# Fitting a nanobody to a helix and loop on an antibiotic biosynthesis monooxygenase

This site posed a problem of mixed chemistry. Aromatic and aliphatic side chains lay among serines, acidic residues and exposed backbone, so a binder had to cover greasy surface while still providing partners for the polar groups it shielded from water. The target was an antibiotic biosynthesis monooxygenase from Bacteroidota, possibly just one domain of it, and the binder was a nanobody.

Target sequence: MIRIVKMHFRDEEVENFLQLFNEVYPMISSFAGCSELRLLRDKHTENILFTYSIWDHEKSLEAYRNSELFARTWKRTKALFAFKAEAWSVEEVTPGFLPPYTA

Starting nanobody: EVQLVESGGGLVQAGESLRLSCAASGSISDIKYVGWYRQPPGKQREGVAAILGEDETNYAESVKGRFAISKANAKNTVYLQMNSLRPEDTAVYYCKVPKGLELYWGQGTQVTVSS

Co-folded model of the target and the binder:
Amino acid sequence: MIRIVKMHFRDEEVENFLQLFNEVYPMISSFAGCSELRLLRDKHTENILFTYSIWDHEKSLEAYRNSELFARTWKRTKALFAFKAEAWSVEEVTPGFLPPYTA
Amino acid sequence: EVQLVESGGGLVQAGESLRLSCAASGSISDIKYVGWYRQPPGKQREGVAAILGEDETNYAESVKGRFAISKANAKNTVYLQMNSLRPEDTAVYYCKVPKGLELYWGQGTQVTVSS
């Protein structure tokens, strides 16, 4: 499953967030069940950034969100926001999908 | 530039133990963070265990108390000790290591647990 988090930072704090992300990337991307972690920026609004992560199961994301790693990371991250963050847990929708495991 | 090689898989009976190794080469000389993953037959890849830094590890619920992740004396090598193995632990096991903002995967090692 895919987890997307939108974050809107104060302009002067974007570089501080980038430094924080570089610090925590190896820890979050290694957390059990996380297979991918990316940082994205809105092309038109430079202080809007997104994390994009892939988790094997919702329980793995829940374990991460309840971890000390998340608590200390989020505390530092939300201190940099101009506006409240938004998040989505989503799945890929494949047009013309055929059943993957049934004949 | 980065190569990861898993080893130590094989066929064992339920209740037995195996130790898997993940060895890095190329531009990784010290594994500080690693995730172990497995892909059971006909299923999607799932997380098993991870080293998240010094003294910080994490495990999937299905393996807690049975599996232990550790670093070898060689800094480029990590272990996954798998005890009390069950048929449902049958899978290809992979290690994954971050470098910079990229993730590198090994080719996998087969573990088969018979009843």
């Amino acid at each position: 499953m895919i987890r997307i988090v939108k974050m809107h930072f104060r302009d002067e704090e974007v570089e501080n967030f980038l430094q924080l992300f570089n610090e925590v990337y190896p820890m979050i991307s290694s957390f059990a069940g996380c297979s991918e972690l990316r940082l994205l920026r809105d092309k038109h609004t430079e202080n809007i950034l997104f994390t994009y992560s892939i988790w094997d199961h919702e329980k793995s994301l829940e374990a991460y969100r309840n971890s000390e790693l998340f608590a200390r990371t989020w505390k530092r991250t939300k201190a940099l926001f101009a506006f409240k963050a938004e998040a989505w847990s989503v799945e890929e929708v494949t047009p013309g999908f055929l059943p993957p495991y049934t004949a | 530039e980065v190569q990861l090689v898993e080893s130590g898989g094989g066929l064992v009976q339920a209740g037995e133990s195996l130790r898997l190794s993940c060895a890095a080469s190329g531009s990784i000389s010290d594994i500080k963070y690693v995730g172990w993953y497995r892909q059971p037959p006909g299923k999607q890849r799932e997380g098993v265990a991870a080293i998240l830094g010094e003294d910080e590890t994490n495990y999937a619920e299905s393996v807690k108390g049975r599996f232990a992740i550790s670093k070898a004396n060689a800094k480029n090598t990590v272990y996954l000790q798998m005890n009390s193995l069950r048929p449902e632990d049958t899978a290809v096991y992979y290690c994954k290591v971050p470098k910079g903002l990229e993730l590198y995967w090994g080719q996998g090692t087969q573990v088969t647990v018979s009843s």

Every structure and binding outcome here came from computation, and none was measured. Numbering runs sequentially along each chain and follows no antibody scheme. Each mutant was built on the best design so far, the baseline, and compared with it.

In the starting model, the nanobody's CDR3 and CDR1 lay against the target helix carrying F21, Y25, P26 and M27. CDR2 covered the target's S30, F31 and A32, while framework residues reached its C34, S35 and D56.

## CDR3 and the surface around the target's Y25

L103F was a predicted regression from the baseline. The binder's L103, in CDR3, had rested against the target's Y25, S29 and E36. Phenylalanine kept Y25 and S29 but lost E36, and the binder's W105 also came away from the target's S35. The flat, rigid ring probably fitted this junction of helix and strand less well than leucine did.

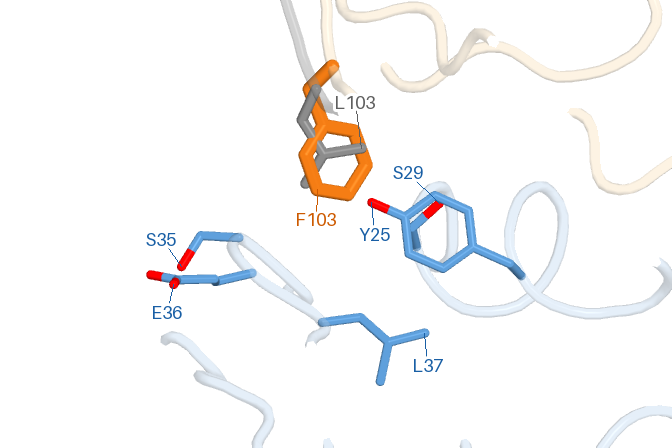
L103F beside the target's Y25, S29, S35 and E36, with the old side chain gray, the new one orange and target residues blue, as in all the close-ups. In every panel, a dashed line is a polar contact in that particular model; the discussion ignores those that don't recur across predictions.

With V34Y, I51Q, K96L and G100Y together, predicted binding went down sharply, and the model could not place the nanobody reliably. The binder's V34 and I51 had only grazed the target's S30, and G100 had brushed its Y25. K96, in CDR3, had hydrogen-bonded to the backbone of the target's S29 and C34, which a leucine side chain cannot do. That was a plausible cause, though the other mutations could have contributed.

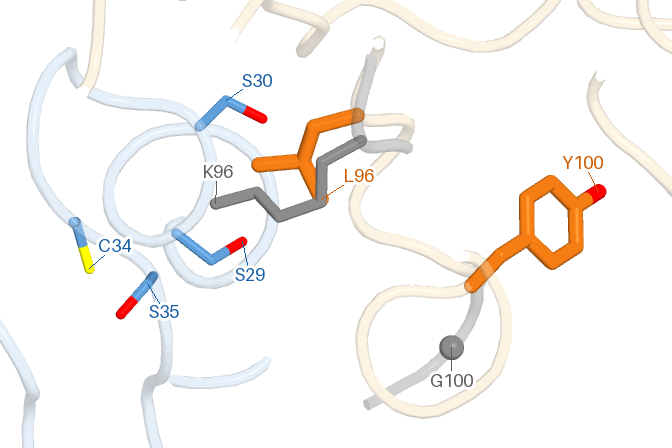
K96L and G100Y near the target's S29, S30, C34 and S35, with the mutant laid onto the baseline's pose.

The CDR3 combination K96N, G100M, L101I and L103E greatly reduced predicted binding and left no dependable pose. Asparagine is polar, but much shorter than the lysine that had reached the target's backbone. The binder's L101 had lain against the target's F21 and Y25, and L103E put an acid where leucine had touched the target's acidic E36. Lost reach, altered packing and charge repulsion were all possible explanations.

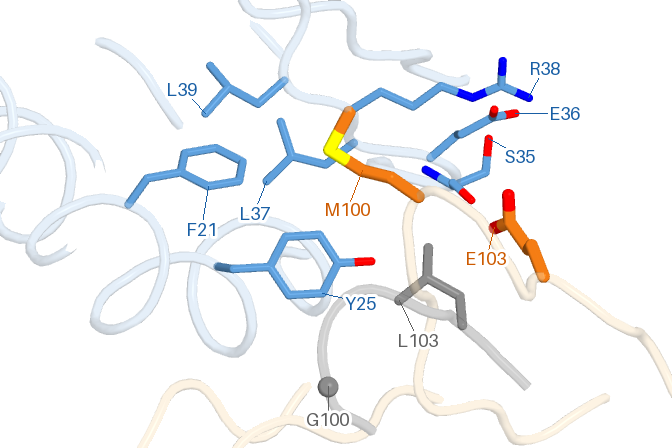
L103E and G100M near the target's F21, Y25 and E36, superimposed on the baseline's pose.

In the mutant carrying Y33I, G35S, I51V and P98E, modelled recognition was far poorer than in the baseline, and its placement was uncertain. The binder's Y33, in CDR1, had covered the target's P26 and M27, and its P98 had also touched P26. G35 and I51 had been at the margin of the target's S30. Replacing proline with glutamate could have loosened CDR3 and brought charge to a nonpolar contact, but no mutation could be singled out.

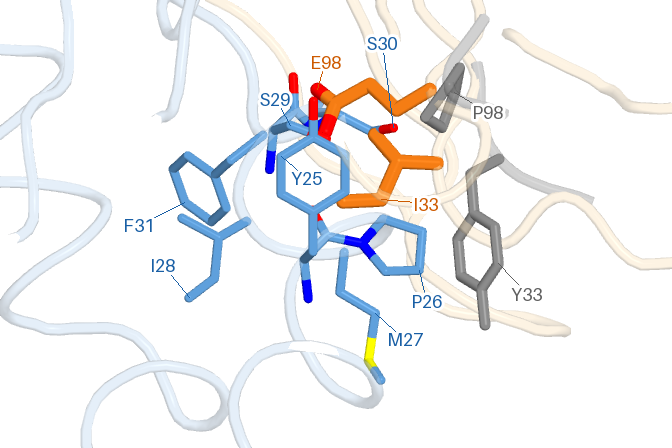
P98E and Y33I along the target's Y25, P26 and M27, shown in the baseline's pose.

## The edges of CDR1 and CDR2

I31V came out as a predicted regression, with no trustworthy binding geometry. The binder's I31, in CDR1, had made no consistent contact with the target, and valine is only one carbon smaller. The contacts did not explain this result.

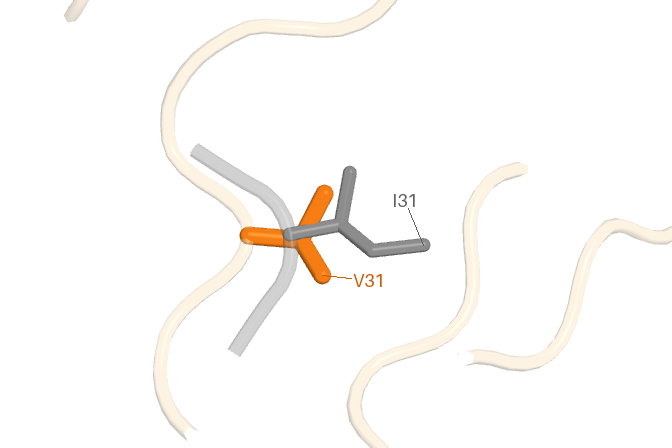
I31V, with no target residue close enough to be drawn.

When I31V, V34M, D55G and E102K were made together, expected binding fell steeply and the complex was poorly defined. The binder's I31 and D55 had no regular target partners, while V34 and E102 only skimmed the target's S30 and Y25, respectively. Effects on loop shape or charge were conceivable. I31V had already fared worse alone, but the share of the other mutations remained unknown.

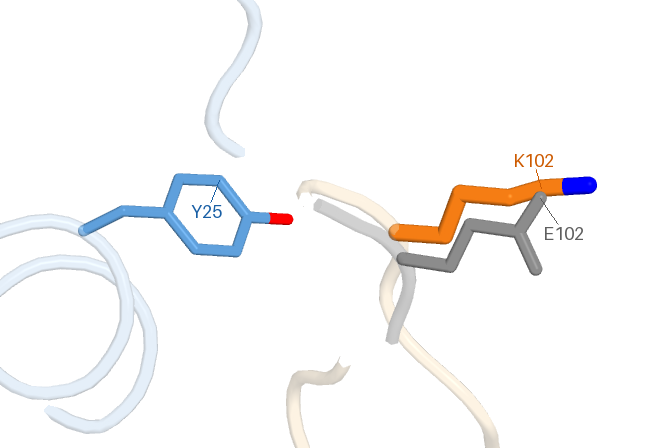
E102K beside the target's Y25.

E56I strongly reduced predicted binding, and no convincing pose emerged. The binder's E56, in CDR2, had formed a salt bridge with the target's R72, and isoleucine has no charge to offer an arginine. With CDR2 otherwise unchanged, that pairing may have helped to position the loop.

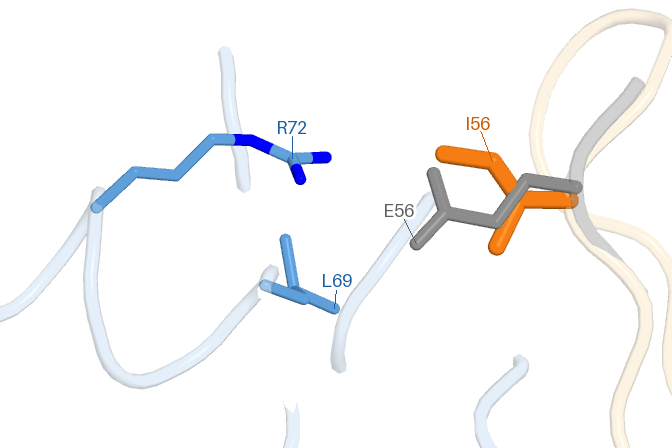
E56I near the target's L69 and R72, overlaid on the baseline's pose.

## The helix from the target's F21 to S30

In the L101W mutant, predicted recognition was greatly improved, and this became the new baseline. The binder's L101 had touched the target's F21 and Y25 and hydrogen-bonded to Y25 through its own backbone. Tryptophan kept those interactions, extended to the target's N22 and L39, and formed a hydrogen bond with N22. Next door, the backbone of the binder's E102 gained a hydrogen bond to the target's Y25.

Tryptophan offers a broad nonpolar face and a ring NH, which suits a patch of hydrophobic residues with a polar edge. The gain probably came from covering more of that patch while also pairing with its asparagine.

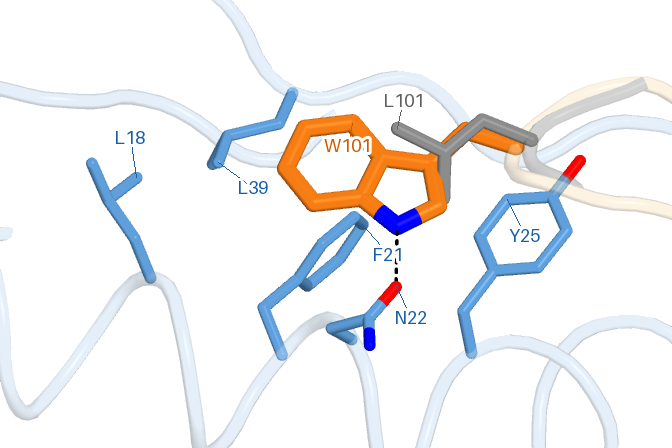
L101W among the target's L18, F21, N22, Y25 and L39.

G35L was a large predicted regression from this baseline, and the model no longer settled on a pose. The binder's G35, at the end of CDR1, had made only glancing contact with the target's S30. A glycine can matter because of the space it leaves. Leucine probably crowded either the target or neighboring binder residues.

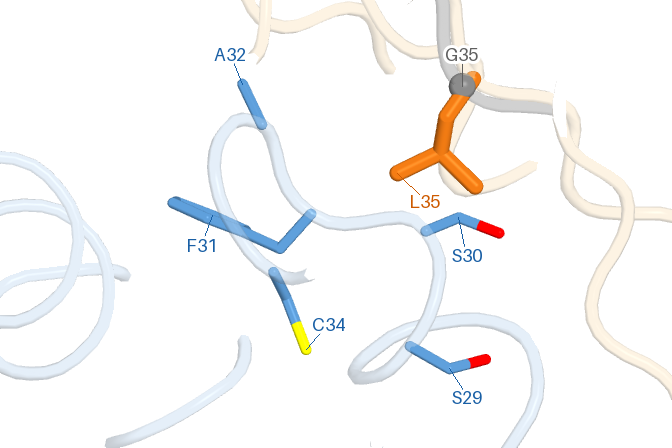
G35L near the target's S29, S30, F31 and C34, placed in the baseline's pose.

With Y33A, predicted binding stayed about where it was, so the baseline kept its tyrosine. The binder's Y33 had lain over the target's P26 and M27, whereas alanine touched only P26. Losing a whole aromatic ring with so little effect suggested that this contact contributed less than its size implied.

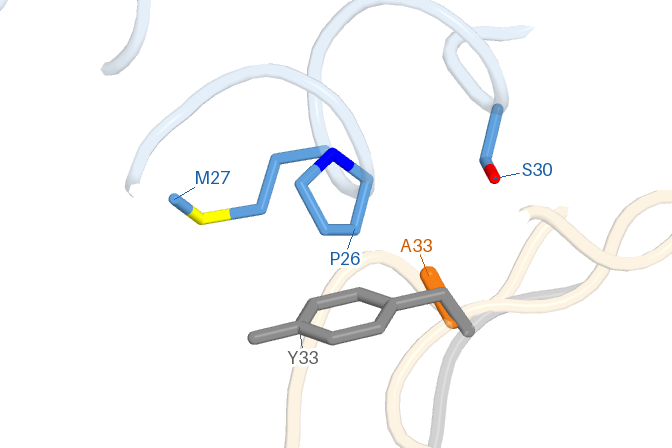
Y33A beside the target's P26, M27 and S30.

Together, A50G, E56K, P98Q and E102R heavily reduced predicted binding and left the docking unresolved. The binder's A50 had lightly touched the target's S30 and A32, and its P98 had sat against Y25 and P26. E56K replaced the salt-bridge partner of the target's R72 with a like charge. E102R reversed another charge, although that residue's hydrogen bond to the target's Y25 had used its backbone. Repulsion and looser loops were both possible causes.

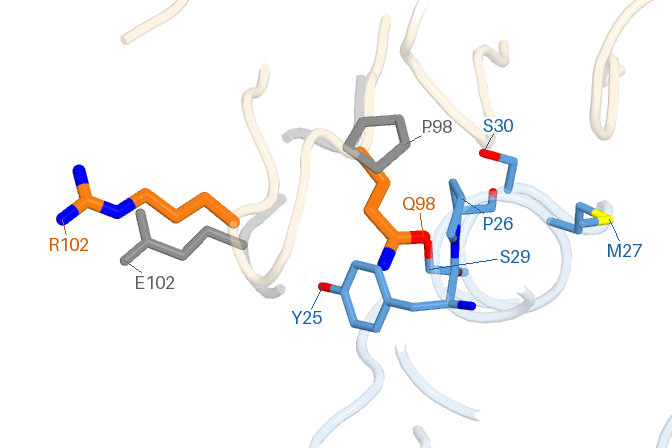
P98Q and E102R near the target's Y25, P26 and S29, mapped onto the baseline's pose.

## CDR2 and the loop at the target's F31

In the Y33L, L52F, K96F and G100P mutant, computed recognition was much poorer, with no credible arrangement of the complex. The binder's Y33 had contacted the target's P26 and M27, and its L52 had contacted S30 and F31. K96F removed the side-chain donor to the target's S29 and C34 backbone, while G100P constrained a flexible CDR3 position near the target's Y25. Either could have been responsible, so this said little about an aromatic ring at binder position 52.

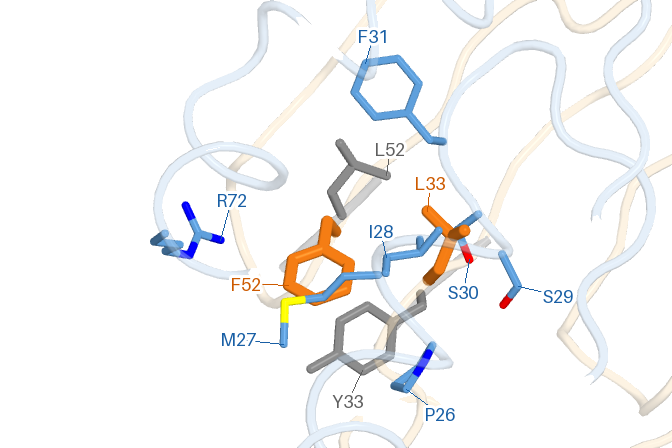
L52F and Y33L near the target's P26, M27, S30 and F31, laid onto the baseline's pose.

The set Y33T, I51V, E56D and N58L was a large predicted regression, and its position on the target was unclear. The binder's N58, in CDR2, had nestled against the target's F31 and A32 and hydrogen-bonded to the A32 backbone. Leucine lacks the amide for that bond. E56D also shortened the acid that had reached the target's R72, while Y33T and I51V trimmed side chains near its helix. These effects could not be separated here.

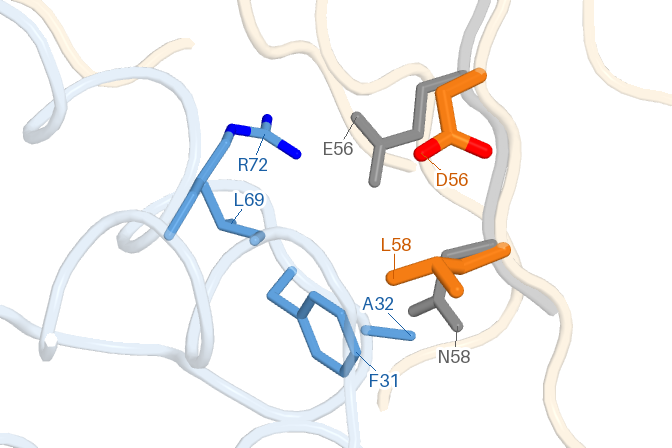
N58L and E56D near the target's F31, A32, L69 and R72, superimposed on the baseline's pose.

With L52Y, D55G, E56I and K99V, predicted binding went up, and all four mutations joined L101W in the baseline. The binder's L52 had touched the target's S30 and F31, and tyrosine additionally reached M27 and L69. The binder's A50 also settled against the target's F31 and A32. Binder positions 55 and 99 had no persistent contacts before or after, and I56 gave up the salt bridge to the target's R72 without finding another partner.

The wider hydrophobic coverage by tyrosine was the most visible explanation, but no mutant isolated it. E56I had been very costly alone in the starting design, so the value of the salt bridge evidently depended on its surroundings. Better packing or a more flexible CDR2 may have compensated for its loss.

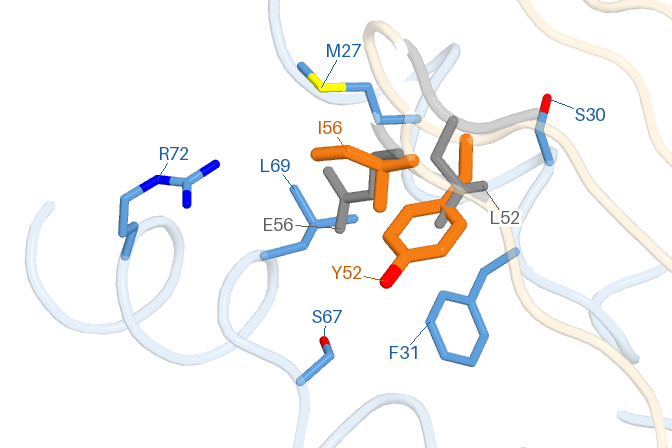
L52Y and E56I near the target's M27, S30, F31, L69 and R72.

N58L on its own sharply reduced predicted binding, and the pose became unreliable. Leucine is close to asparagine in size and might have covered the target's F31 and A32, but its side chain could not hydrogen-bond to the A32 backbone. This suggested that the binder needed a polar group here, in line with the earlier combination containing N58L.

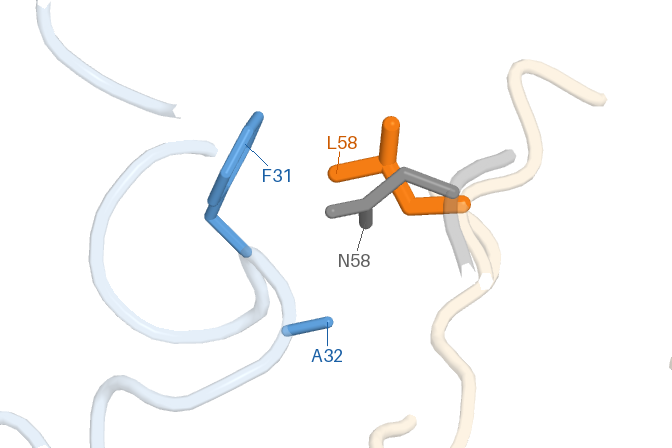
N58L beside the target's F31 and A32, shown in the baseline's pose.

## The surface around the target's S29 and C34

In the G35S, Y52F, G100S and L103K mutant, predicted recognition was far poorer than in the baseline, and no well-supported pose was found. Serines replaced binder glycines lying close to the target's S30 and Y25. Y52F removed the hydroxyl from the ring that had spanned the target's M27, S30, F31 and L69. L103K put a charge where leucine had met the target's Y25, S29 and E36. Lysine might have paired with E36, but any such benefit did not show in this combination.

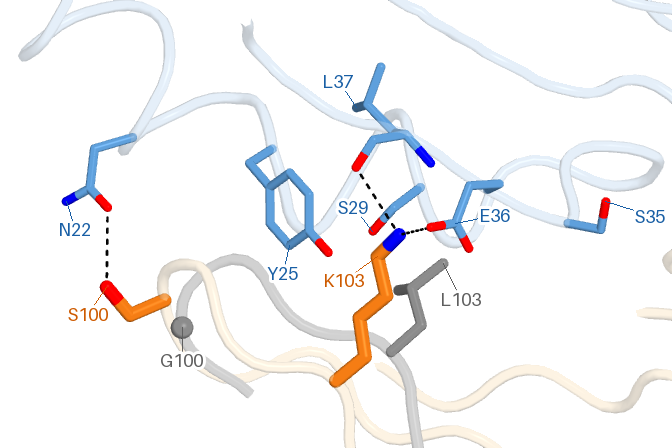
L103K and G100S near the target's Y25, S29, S35 and E36.

K96H was a large predicted regression and left the binding mode undetermined. The binder's K96 had hydrogen-bonded to the backbone of the target's S29 and C34. Histidine can donate hydrogen bonds, but it is shorter, stiffer and mostly neutral. Lysine's reach and charged tip probably suited those backbone carbonyls, a reading consistent with the poor results for combinations containing leucine, asparagine or phenylalanine here.

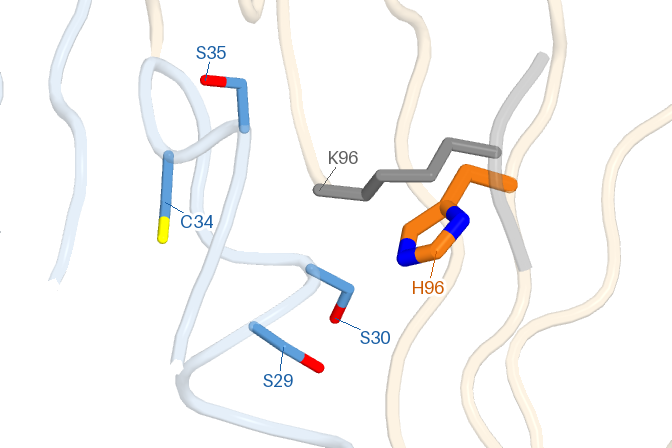
K96H beside the target's S29, S30, C34 and S35.

## The whole interface

The best design carried L52Y, D55G, E56I, K99V and L101W. It was predicted to bind far better than the starting nanobody, and its interface was modelled with confidence.

Final nanobody: EVQLVESGGGLVQAGESLRLSCAASGSISDIKYVGWYRQPPGKQREGVAAIYGEGITNYAESVKGRFAISKANAKNTVYLQMNSLRPEDTAVYYCKVPVGWELYWGQGTQVTVSS

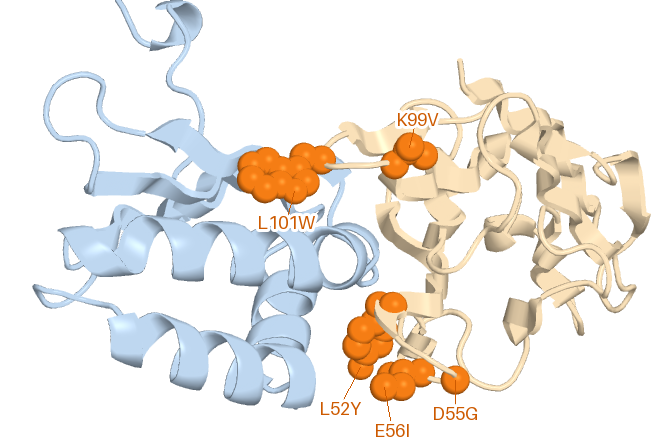
The final complex, with the target pale blue, the binder pale orange and side chains that differ from the start shown as orange spheres.

The predictions favored large aromatic side chains at two places on the binder. The clearest was W101, which covered the target's F21, Y25 and L39 and hydrogen-bonded to N22. Y52, against the target's M27, S30, F31 and L69, was supported only as part of a combination.

Between them, the predictions favored polar side chains able to reach the target's backbone: the binder's K96 for S29 and C34, and its N58 for A32. Binder position 35 did better as glycine than as leucine, and position 103 did better as leucine than as phenylalanine. The binder's Y37, G47, A50, P98, E102 and W105 completed the interface but were never changed individually. Its Y33 could shrink to alanine with little effect, and the salt bridge to the target's R72 was dispensable only alongside other mutations.

On these predictions, a binder for this site should keep the aromatic coverage and the backbone hydrogen bonds. It should avoid replacing K96 or N58, adding bulk at 35 or 103, or assuming that a residue away from the target, such as its own I31, is free to change.